Antibody variants against a plant PH domain-containing protein

The target, a PH domain-containing protein from green plants: MESFTSYFMGKTKEPEGKIEFWNNPERSGWLMKQGEFIKTWRRRWFVLKQGRIFWFKEQQLTPYSKPRGVIPVGGCLTVKGAEDVLNKQFAFELSTNRDTMYFIADTDKEKEDWINAIGRSIVRHSRSVTDDEVLDYDSKRAS

The starting antibody Fv: VH: QITLKESGPTLVKPTQTLTLTCTFSGFSDPIDDVEASWIRQPPGKALEWLALILDDNLKANNPSLKSRLTVTKDTSKNQVVLTMTNMDPVDTATYYCARHTRNHYLAYWGQGTLVTVSS VL: DIQMTQSPSSLSTSVGDRVTITCRASQGIGKYLAWYQQKPGKAPKLLIYEADSLQSGVASRFSGSGSGTDFTFTISSLQPEDVATYFCQQLKSLPFTFGQGTKLEIK

Computed backbone of the complex, before any changes:
Amino acid sequence: MESFTSYFMGKTKEPEGKIEFWNNPERSGWLMKQGEFIKTWRRRWFVLKQGRIFWFKEQQLTPYSKPRGVIPVGGCLTVKGAEDVLNKQFAFELSTNRDTMYFIADTDKEKEDWINAIGRSIVRHSRSVTDDEVLDYDSKRAS
Amino acid sequence: QITLKESGPTLVKPTQTLTLTCTFSGFSDPIDDVEASWIRQPPGKALEWLALILDDNLKANNPSLKSRLTVTKDTSKNQVVLTMTNMDPVDTATYYCARHTRNHYLAYWGQGTLVTVSS
Amino acid sequence: DIQMTQSPSSLSTSVGDRVTITCRASQGIGKYLAWYQQKPGKAPKLLIYEADSLQSGVASRFSGSGSGTDFTFTISSLQPEDVATYFCQQLKSLPFTFGQGTKLEIK
Repeated sequence: MESFTSYFMGKTKEPEGKIEFWNNPERSGWLMKQGEFIKTWRRRWFVLKQGRIFWFKEQQLTPYSKPRGVIPVGGCLTVKGAEDVLNKQFAFELSTNRDTMYFIADTDKEKEDWINAIGRSIVRHSRSVTDDEVLDYDSKRAS
Repeated sequence: QITLKESGPTLVKPTQTLTLTCTFSGFSDPIDDVEASWIRQPPGKALEWLALILDDNLKANNPSLKSRLTVTKDTSKNQVVLTMTNMDPVDTATYYCARHTRNHYLAYWGQGTLVTVSS
Repeated sequence: DIQMTQSPSSLSTSVGDRVTITCRASQGIGKYLAWYQQKPGKAPKLLIYEADSLQSGVASRFSGSGSGTDFTFTISSLQPEDVATYFCQQLKSLPFTFGQGTKLEIK
């Protein structure tokens, strides 16, 4: 009944076309992610592609795989280390106007590589113009 | 369309264990991916959230009832199950199951089942 | 736990009147608040989510506003079918607590 496409969009109000998260991602790998309701750490397979971060329960993805969540990077403000904040090795955070998400990588190199990949994607998609303008998104979320 | 239905006994005696099931129909996701809560309402009183079960069987109980509640999923039957031990007359209420949307709000509710606890 | 306090506890008014119900959280909850309508013998029906977003299929005369600790639910022009009890609920943190309810009747 309920479309998994609506699940992809998370808290965004605008629908987005299907992104082929199963093909040639910009980056993929396992991370521990802190849950929303229950603040436990859960292992998720992450995929960065076309200005979106997807996460899944399993690594083997097909076009029919259903992500546990999706974040458009255009709505993100910062990505940075969070080891001091969480007192956990290889921790990092991703911040938006409304919330901050926390992650733990397996190594310091994975942490830095994820921070850099997400950071480059934020810059690329925050500077995109017009039809999917990030500025309108940021203005609405700042209110 | 998604529908939820609570089932179980309508009358239990004090100290007995209550088991309620919530059967999910009409959804495209496996029950393992469904996030649901149990809520109760004593006659004429406010709603009280009891327990949450998430994907991968992650769970949380209302602290005021923590040791009395167990929530599980039965994937073969598309059910979420609530067990509540040591029932007391003050636990008389209508018990609801409800599904969280991806926005985490409770948009889908069962019709509820009244459970009366008396001698 | 975050307590949710509704006001008033009951309200009797006329068809066509504007109805306002308030809900106060004991701690800041951002916009993680829902409003429900419950008719006798029925399950709650979600009307407003995220403090001010109208649920699909809900009449436009219903609205919500607020952020932080103070929230308002409004019926712009009361209809006979709106006789019900109305509840708020916070979904910021566990346990997800409800207001005590406001019983709405027509004079």

Residues are numbered sequentially along each chain, without an antibody numbering scheme. All structures and binding changes here are computed from modelled interfaces rather than measured.

The site is mostly loops and is rich in positive charge. The target presents Arg42, Arg44 and Arg68 on strands, and Lys57, Lys66 and Arg98 on loops. Its loops also supply hydrophobic Phe37 and Ile38 and acidic Glu36 and Asp99. Each variant is built on and compared with the reference, the best design so far, which at first is the starting Fv.

Heavy-chain Asp55, in CDR-H2, forms salt bridges with target Arg44 and Arg68 and rests against the latter. In the model, does D55W tighten or loosen the complex?

Prediction: It loosens the complex, and the variant is set aside. No reliable pose emerges, but the likely cause is that a bulky, neutral ring cannot replace a carboxylate paired with two arginines.

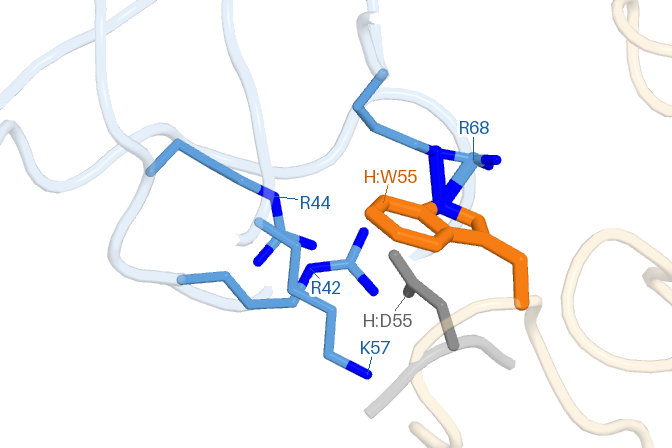
Heavy-chain D55W, with the old side chain gray, the new one orange, and target Arg42, Arg44, Lys57 and Arg68 blue. Dashes in these pictures mark polar contacts in a single prediction; a bond that most other predictions lack is treated as absent in the text.

Heavy-chain Asn103, in CDR-H3, has no lasting target contact, and light-chain Tyr32, in CDR-L1, only grazes target Asp99. Would you expect heavy-chain N103L + light-chain Y32F to push predicted affinity up or down?

Prediction: Down, so the reference stands. The variant cannot be placed with confidence. Both changes remove hydrogen-bonding groups, but the sparse earlier contacts do not explain the loss.

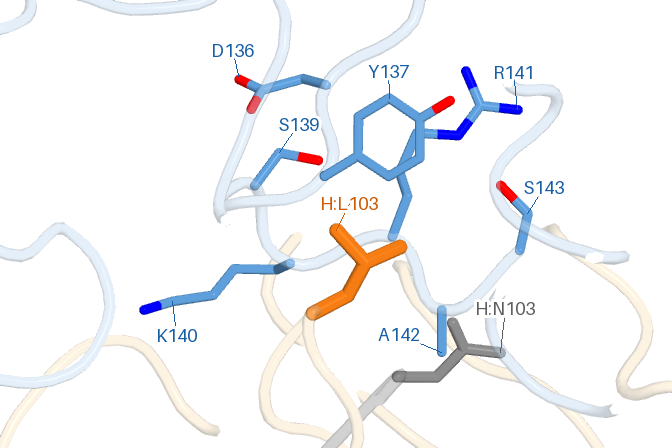
Heavy-chain N103L, with target residues including Asp136, Tyr137 and Lys140.

Heavy-chain Asp56, in CDR-H2, forms a salt bridge with target Arg44, while heavy-chain Arg102, in CDR-H3, brushes target Glu2, Met9 and Gly10. Does D56E + R102I cost anything in modelled binding?

Prediction: Yes, binding weakens, and neither change is kept. The pose is uncertain. Glutamate retains the charge, though its extra length may misalign the salt bridge; the isoleucine could equally be responsible.

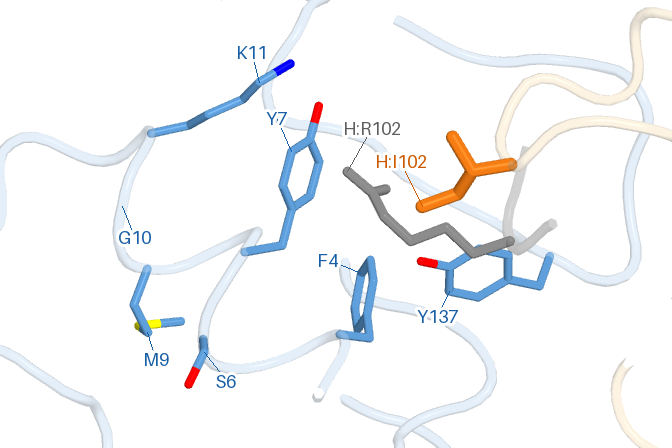
Heavy-chain R102I, with target residues including Tyr7, Met9 and Gly10.

Heavy-chain Phe27, in CDR-H1, just reaches target Met1, and heavy-chain Arg102 still skims target Glu2, Met9 and Gly10. How would F27W + R102W change the computed interaction?

Prediction: They would weaken it, leaving the reference as it is. No dependable pose results. Two large rings may be hard to accommodate, although such faint original contacts offer little explanation.

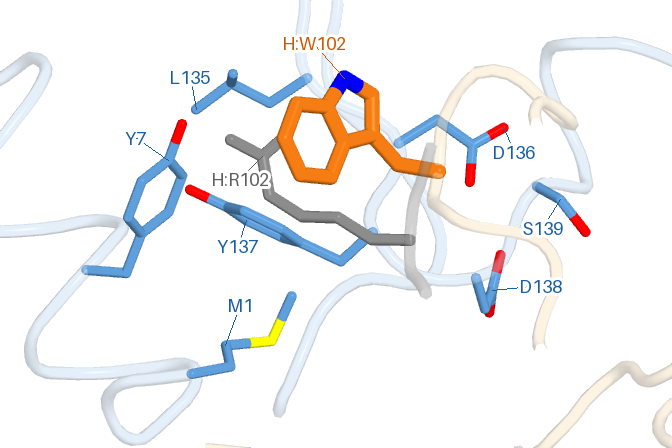
Heavy-chain R102W, with target residues including Met1, Tyr7 and Tyr137.

Light-chain Lys31, in CDR-L1, makes glancing contact with target Arg98. Does K31Y make the modelled association less stable?

Prediction: No, it becomes more stable, and this variant is the new reference. Tyr31 lies against target Arg98 and the pose shifts. Light-chain Asp52 gains a salt bridge to that arginine, while light-chain Glu50 trades its own bridge to it for a backbone hydrogen bond. An aromatic ring probably makes a better neighbor for arginine than another positive charge does.

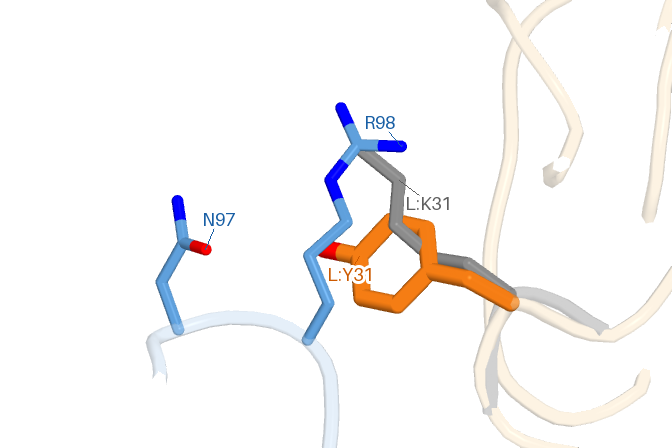
Light-chain K31Y beside target Asn97 and Arg98, with the old binder laid onto the new pose.

In this reference, heavy-chain Arg102 lightly touches target Lys66. Is R102L harmful or helpful to predicted binding?

Prediction: Neither, apparently, so it is not adopted. In a shifted pose, Leu102 meets target Arg68 and heavy-chain Asp56 meets target Arg42. However, heavy-chain Leu54 leaves target Phe37, and heavy-chain His104 loses its hydrogen bond to target Glu36. The gains and losses may cancel.

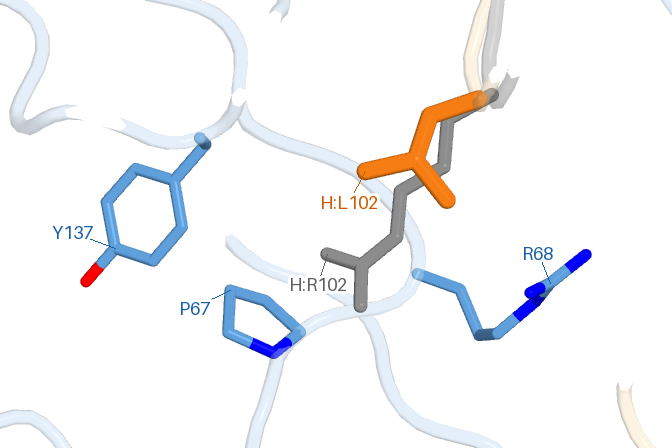
Heavy-chain R102L near target Pro67, Arg68 and Tyr137, with the old binder laid onto the new pose.

Heavy-chain Asp29, in CDR-H1, forms a salt bridge with target Lys66, while heavy-chain Asn103 has no consistent partner. In the model, does D29W + N103Q tighten or loosen the complex?

Prediction: Neither; it holds about as well, and the reference stays. As the pose adjusts, Trp29 leans on target Lys66, heavy-chain Arg102 settles against target Arg68, and Gln103 remains unengaged. The new packing may make up for the lost salt bridge.

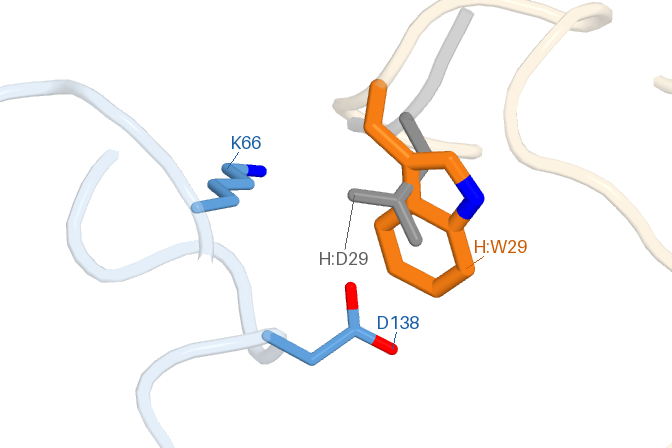
Heavy-chain D29W near target Lys66 and Asp138, with the old binder laid onto the new pose.

Light-chain Tyr31 rests on target Arg98, and light-chain Tyr32 now presses against and hydrogen-bonds to target Asp99. In your view, does Y31E + Y32D push predicted affinity up or down?

Prediction: Down, and both tyrosines stay. The model finds no convincing pose. Although an acid might seem suited to target Arg98, the pair removes two packing rings and probably places negative charge beside target Asp99.

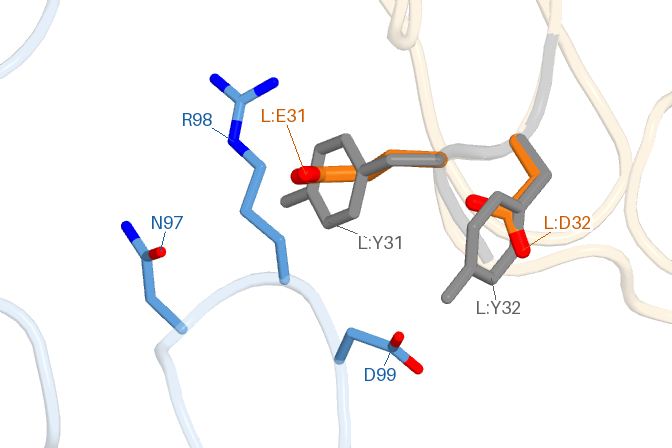
Light-chain Y31E + Y32D laid onto the reference pose, with target Asn97, Arg98 and Asp99.

Salt bridges link heavy-chain Asp33, in CDR-H1, to target Lys57, and light-chain Asp52, in CDR-L2, to target Arg98. Does heavy-chain D33Y + light-chain D52W cost anything in computed binding?

Prediction: Yes, a great deal, and the variant is dropped. Its pose is unresolved. Replacing both acids with bulky aromatics presumably breaks a charge pairing on each chain, though the share of each change is unknown.

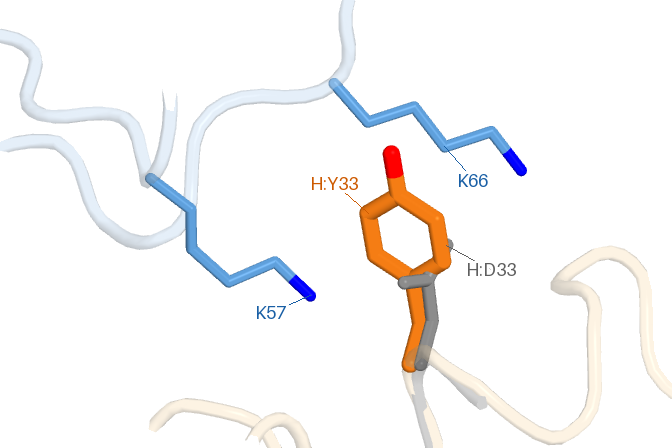
Heavy-chain D33Y laid onto the reference pose, with target Lys57 and Lys66.

Neither light-chain Tyr49, in the framework, nor light-chain Ser53, in CDR-L2, touches the target consistently. How would Y49T + S53D change the modelled interaction?

Prediction: They would weaken it, so the reference holds. No trustworthy pose appears, and direct contacts do not account for the result. The changes might disturb the loop carrying light-chain Glu50 and Asp52.

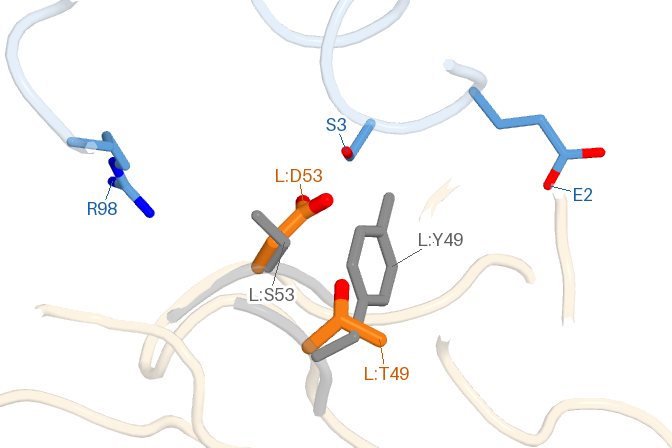
Light-chain Y49T + S53D laid onto the reference pose, with target Glu2, Ser3 and Arg98.

Heavy-chain His104, in CDR-H3, hydrogen-bonds to target Glu36 and lies against both it and target Phe37. Light-chain Phe96, in CDR-L3, also contacts that phenylalanine. Does heavy-chain H104F + light-chain F96L make the predicted association less stable?

Prediction: Yes, far less stable, and both changes are discarded. The new contacts cannot be assigned reliably. Phenylalanine lacks histidine's hydrogen-bonding nitrogens and leucine lacks a flat ring, so together they probably spoil the fit around target Glu36 and Phe37.

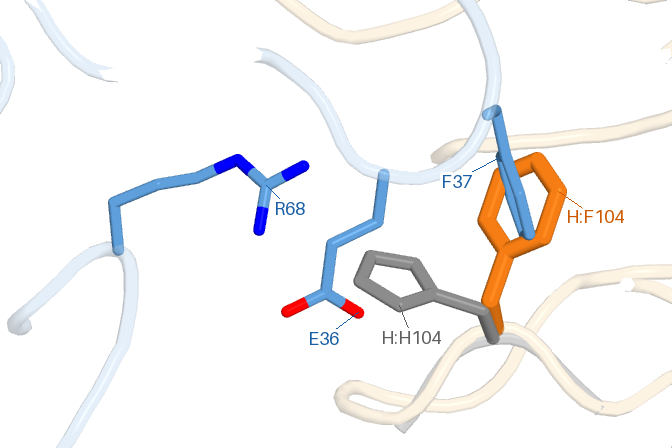
Heavy-chain H104F laid onto the reference pose, with target Glu36, Phe37 and Arg68.

Heavy-chain Leu54, in CDR-H2, makes hydrophobic contact with target Phe37. Is L54D harmful or helpful to modelled binding?

Prediction: Very helpful, apparently, and this variant becomes the reference. Asp54 forms a salt bridge with target Arg42. The pose shifts, bringing heavy-chain Glu35 against target Phe37, and light-chain Glu50 against target Ser3 and near the like charge of target Asp99. The likely benefit is that three consecutive aspartates, heavy-chain 54 to 56, now face the target's cluster of arginines.

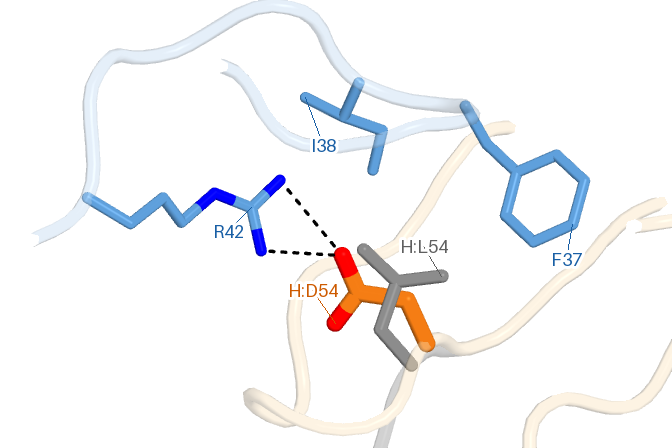
Heavy-chain L54D, with target Phe37, Ile38 and Arg42.

In CDR-H3, heavy-chain Thr101 now sits against target Met9, and heavy-chain Arg102 against target Phe8. In the model, does T101D + R102L tighten or loosen the complex?

Prediction: It tightens the complex, and both changes enter the reference. Leu102 nestles against target Tyr7 and Arg68, while Asp101 finds no stable partner. The pose moves, and light-chain Leu94 reaches target Phe37. Hydrogen bonds from heavy-chain His104 to target Glu36 and from light-chain Glu50 to target Ser3 disappear. A more negative loop plausibly suits this basic site, but R102L alone was neutral in an earlier reference and T101D is untested alone, so the credit belongs to the pair.

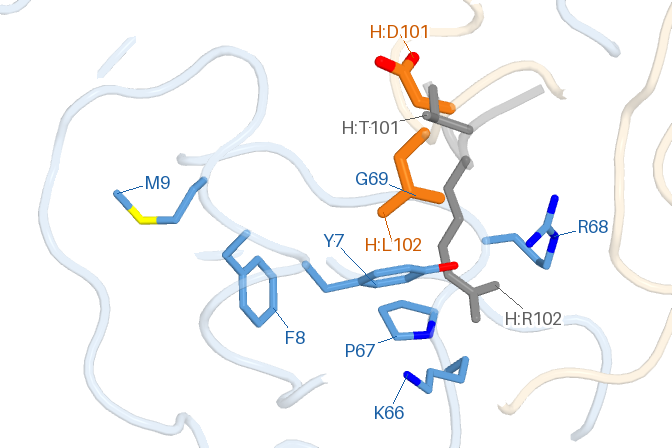
Heavy-chain T101D + R102L, with target residues including Tyr7, Phe8, Met9 and Arg68.

Light-chain Tyr31 still rests on target Arg98. Do you think Y31K pushes predicted affinity up or down?

Prediction: Down, so the tyrosine is retained. Lys31 has no persistent target contact. In the shifted pose, light-chain Glu50 lies against target Arg98, but light-chain Asp52 loses its salt bridge there. This again suggests that a ring suits this arginine better than a like charge.

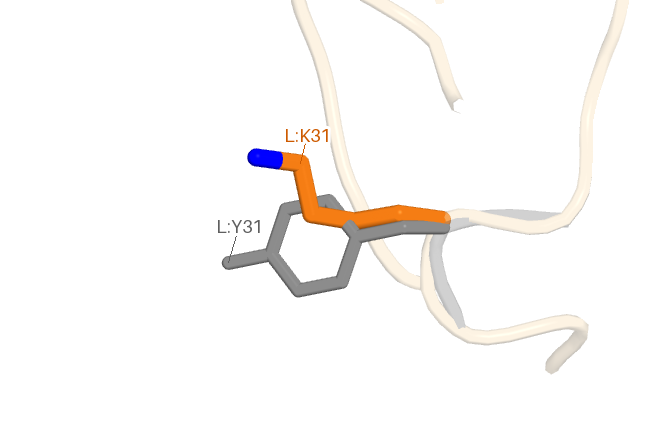
Light-chain Y31K, with the old binder laid onto the new pose and no target residue close enough to draw.

The best design overall carries heavy-chain L54D + T101D + R102L and light-chain K31Y: VH: QITLKESGPTLVKPTQTLTLTCTFSGFSDPIDDVEASWIRQPPGKALEWLALIDDDNLKANNPSLKSRLTVTKDTSKNQVVLTMTNMDPVDTATYYCARHDLNHYLAYWGQGTLVTVSS VL: DIQMTQSPSSLSTSVGDRVTITCRASQGIGYYLAWYQQKPGKAPKLLIYEADSLQSGVASRFSGSGSGTDFTFTISSLQPEDVATYFCQQLKSLPFTFGQGTKLEIK

It is predicted to bind far better than the starting Fv, and its interface is modelled with confidence.

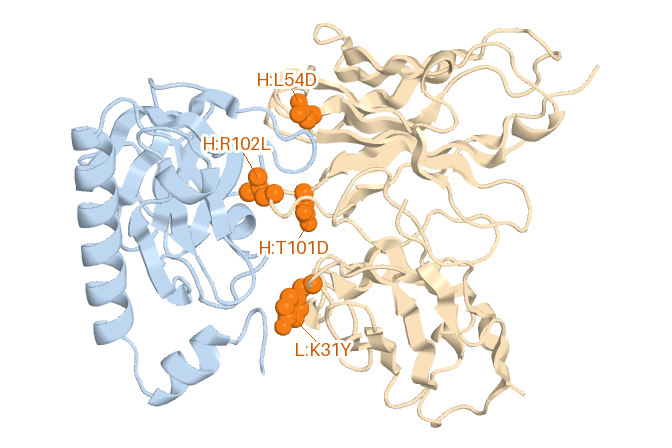
The whole final complex, with the target pale blue, the binder pale orange, and side chains that differ from the start as orange spheres.

Against this target, the predictions favor short acidic side chains facing the basic patch. Heavy-chain Asp33, Asp54, Asp55 and Asp56 together engage target Arg42, Arg44, Lys57 and Arg68. They also favor close packing around target Phe37, supplied by heavy-chain Glu35, Leu52, His100 and His104 with light-chain Leu94 and Phe96, while heavy-chain Leu58 and Ala60 cover target Ile38. In CDR-H3, they prefer aspartate at 101 together with leucine at 102. On the light chain, they favor Tyr31 and Asp52 at target Arg98, and Tyr32 at target Asp99.

The predictions argue against tryptophan at heavy-chain 55 and lysine at light-chain 31. From paired changes, they also discourage replacing heavy-chain Asp33 and light-chain Asp52 with aromatics, turning the CDR-L1 tyrosines into acids, or altering the rings of heavy-chain His104 and light-chain Phe96. Heavy-chain 29 appears more tolerant, but a position with little target contact is not necessarily free to change.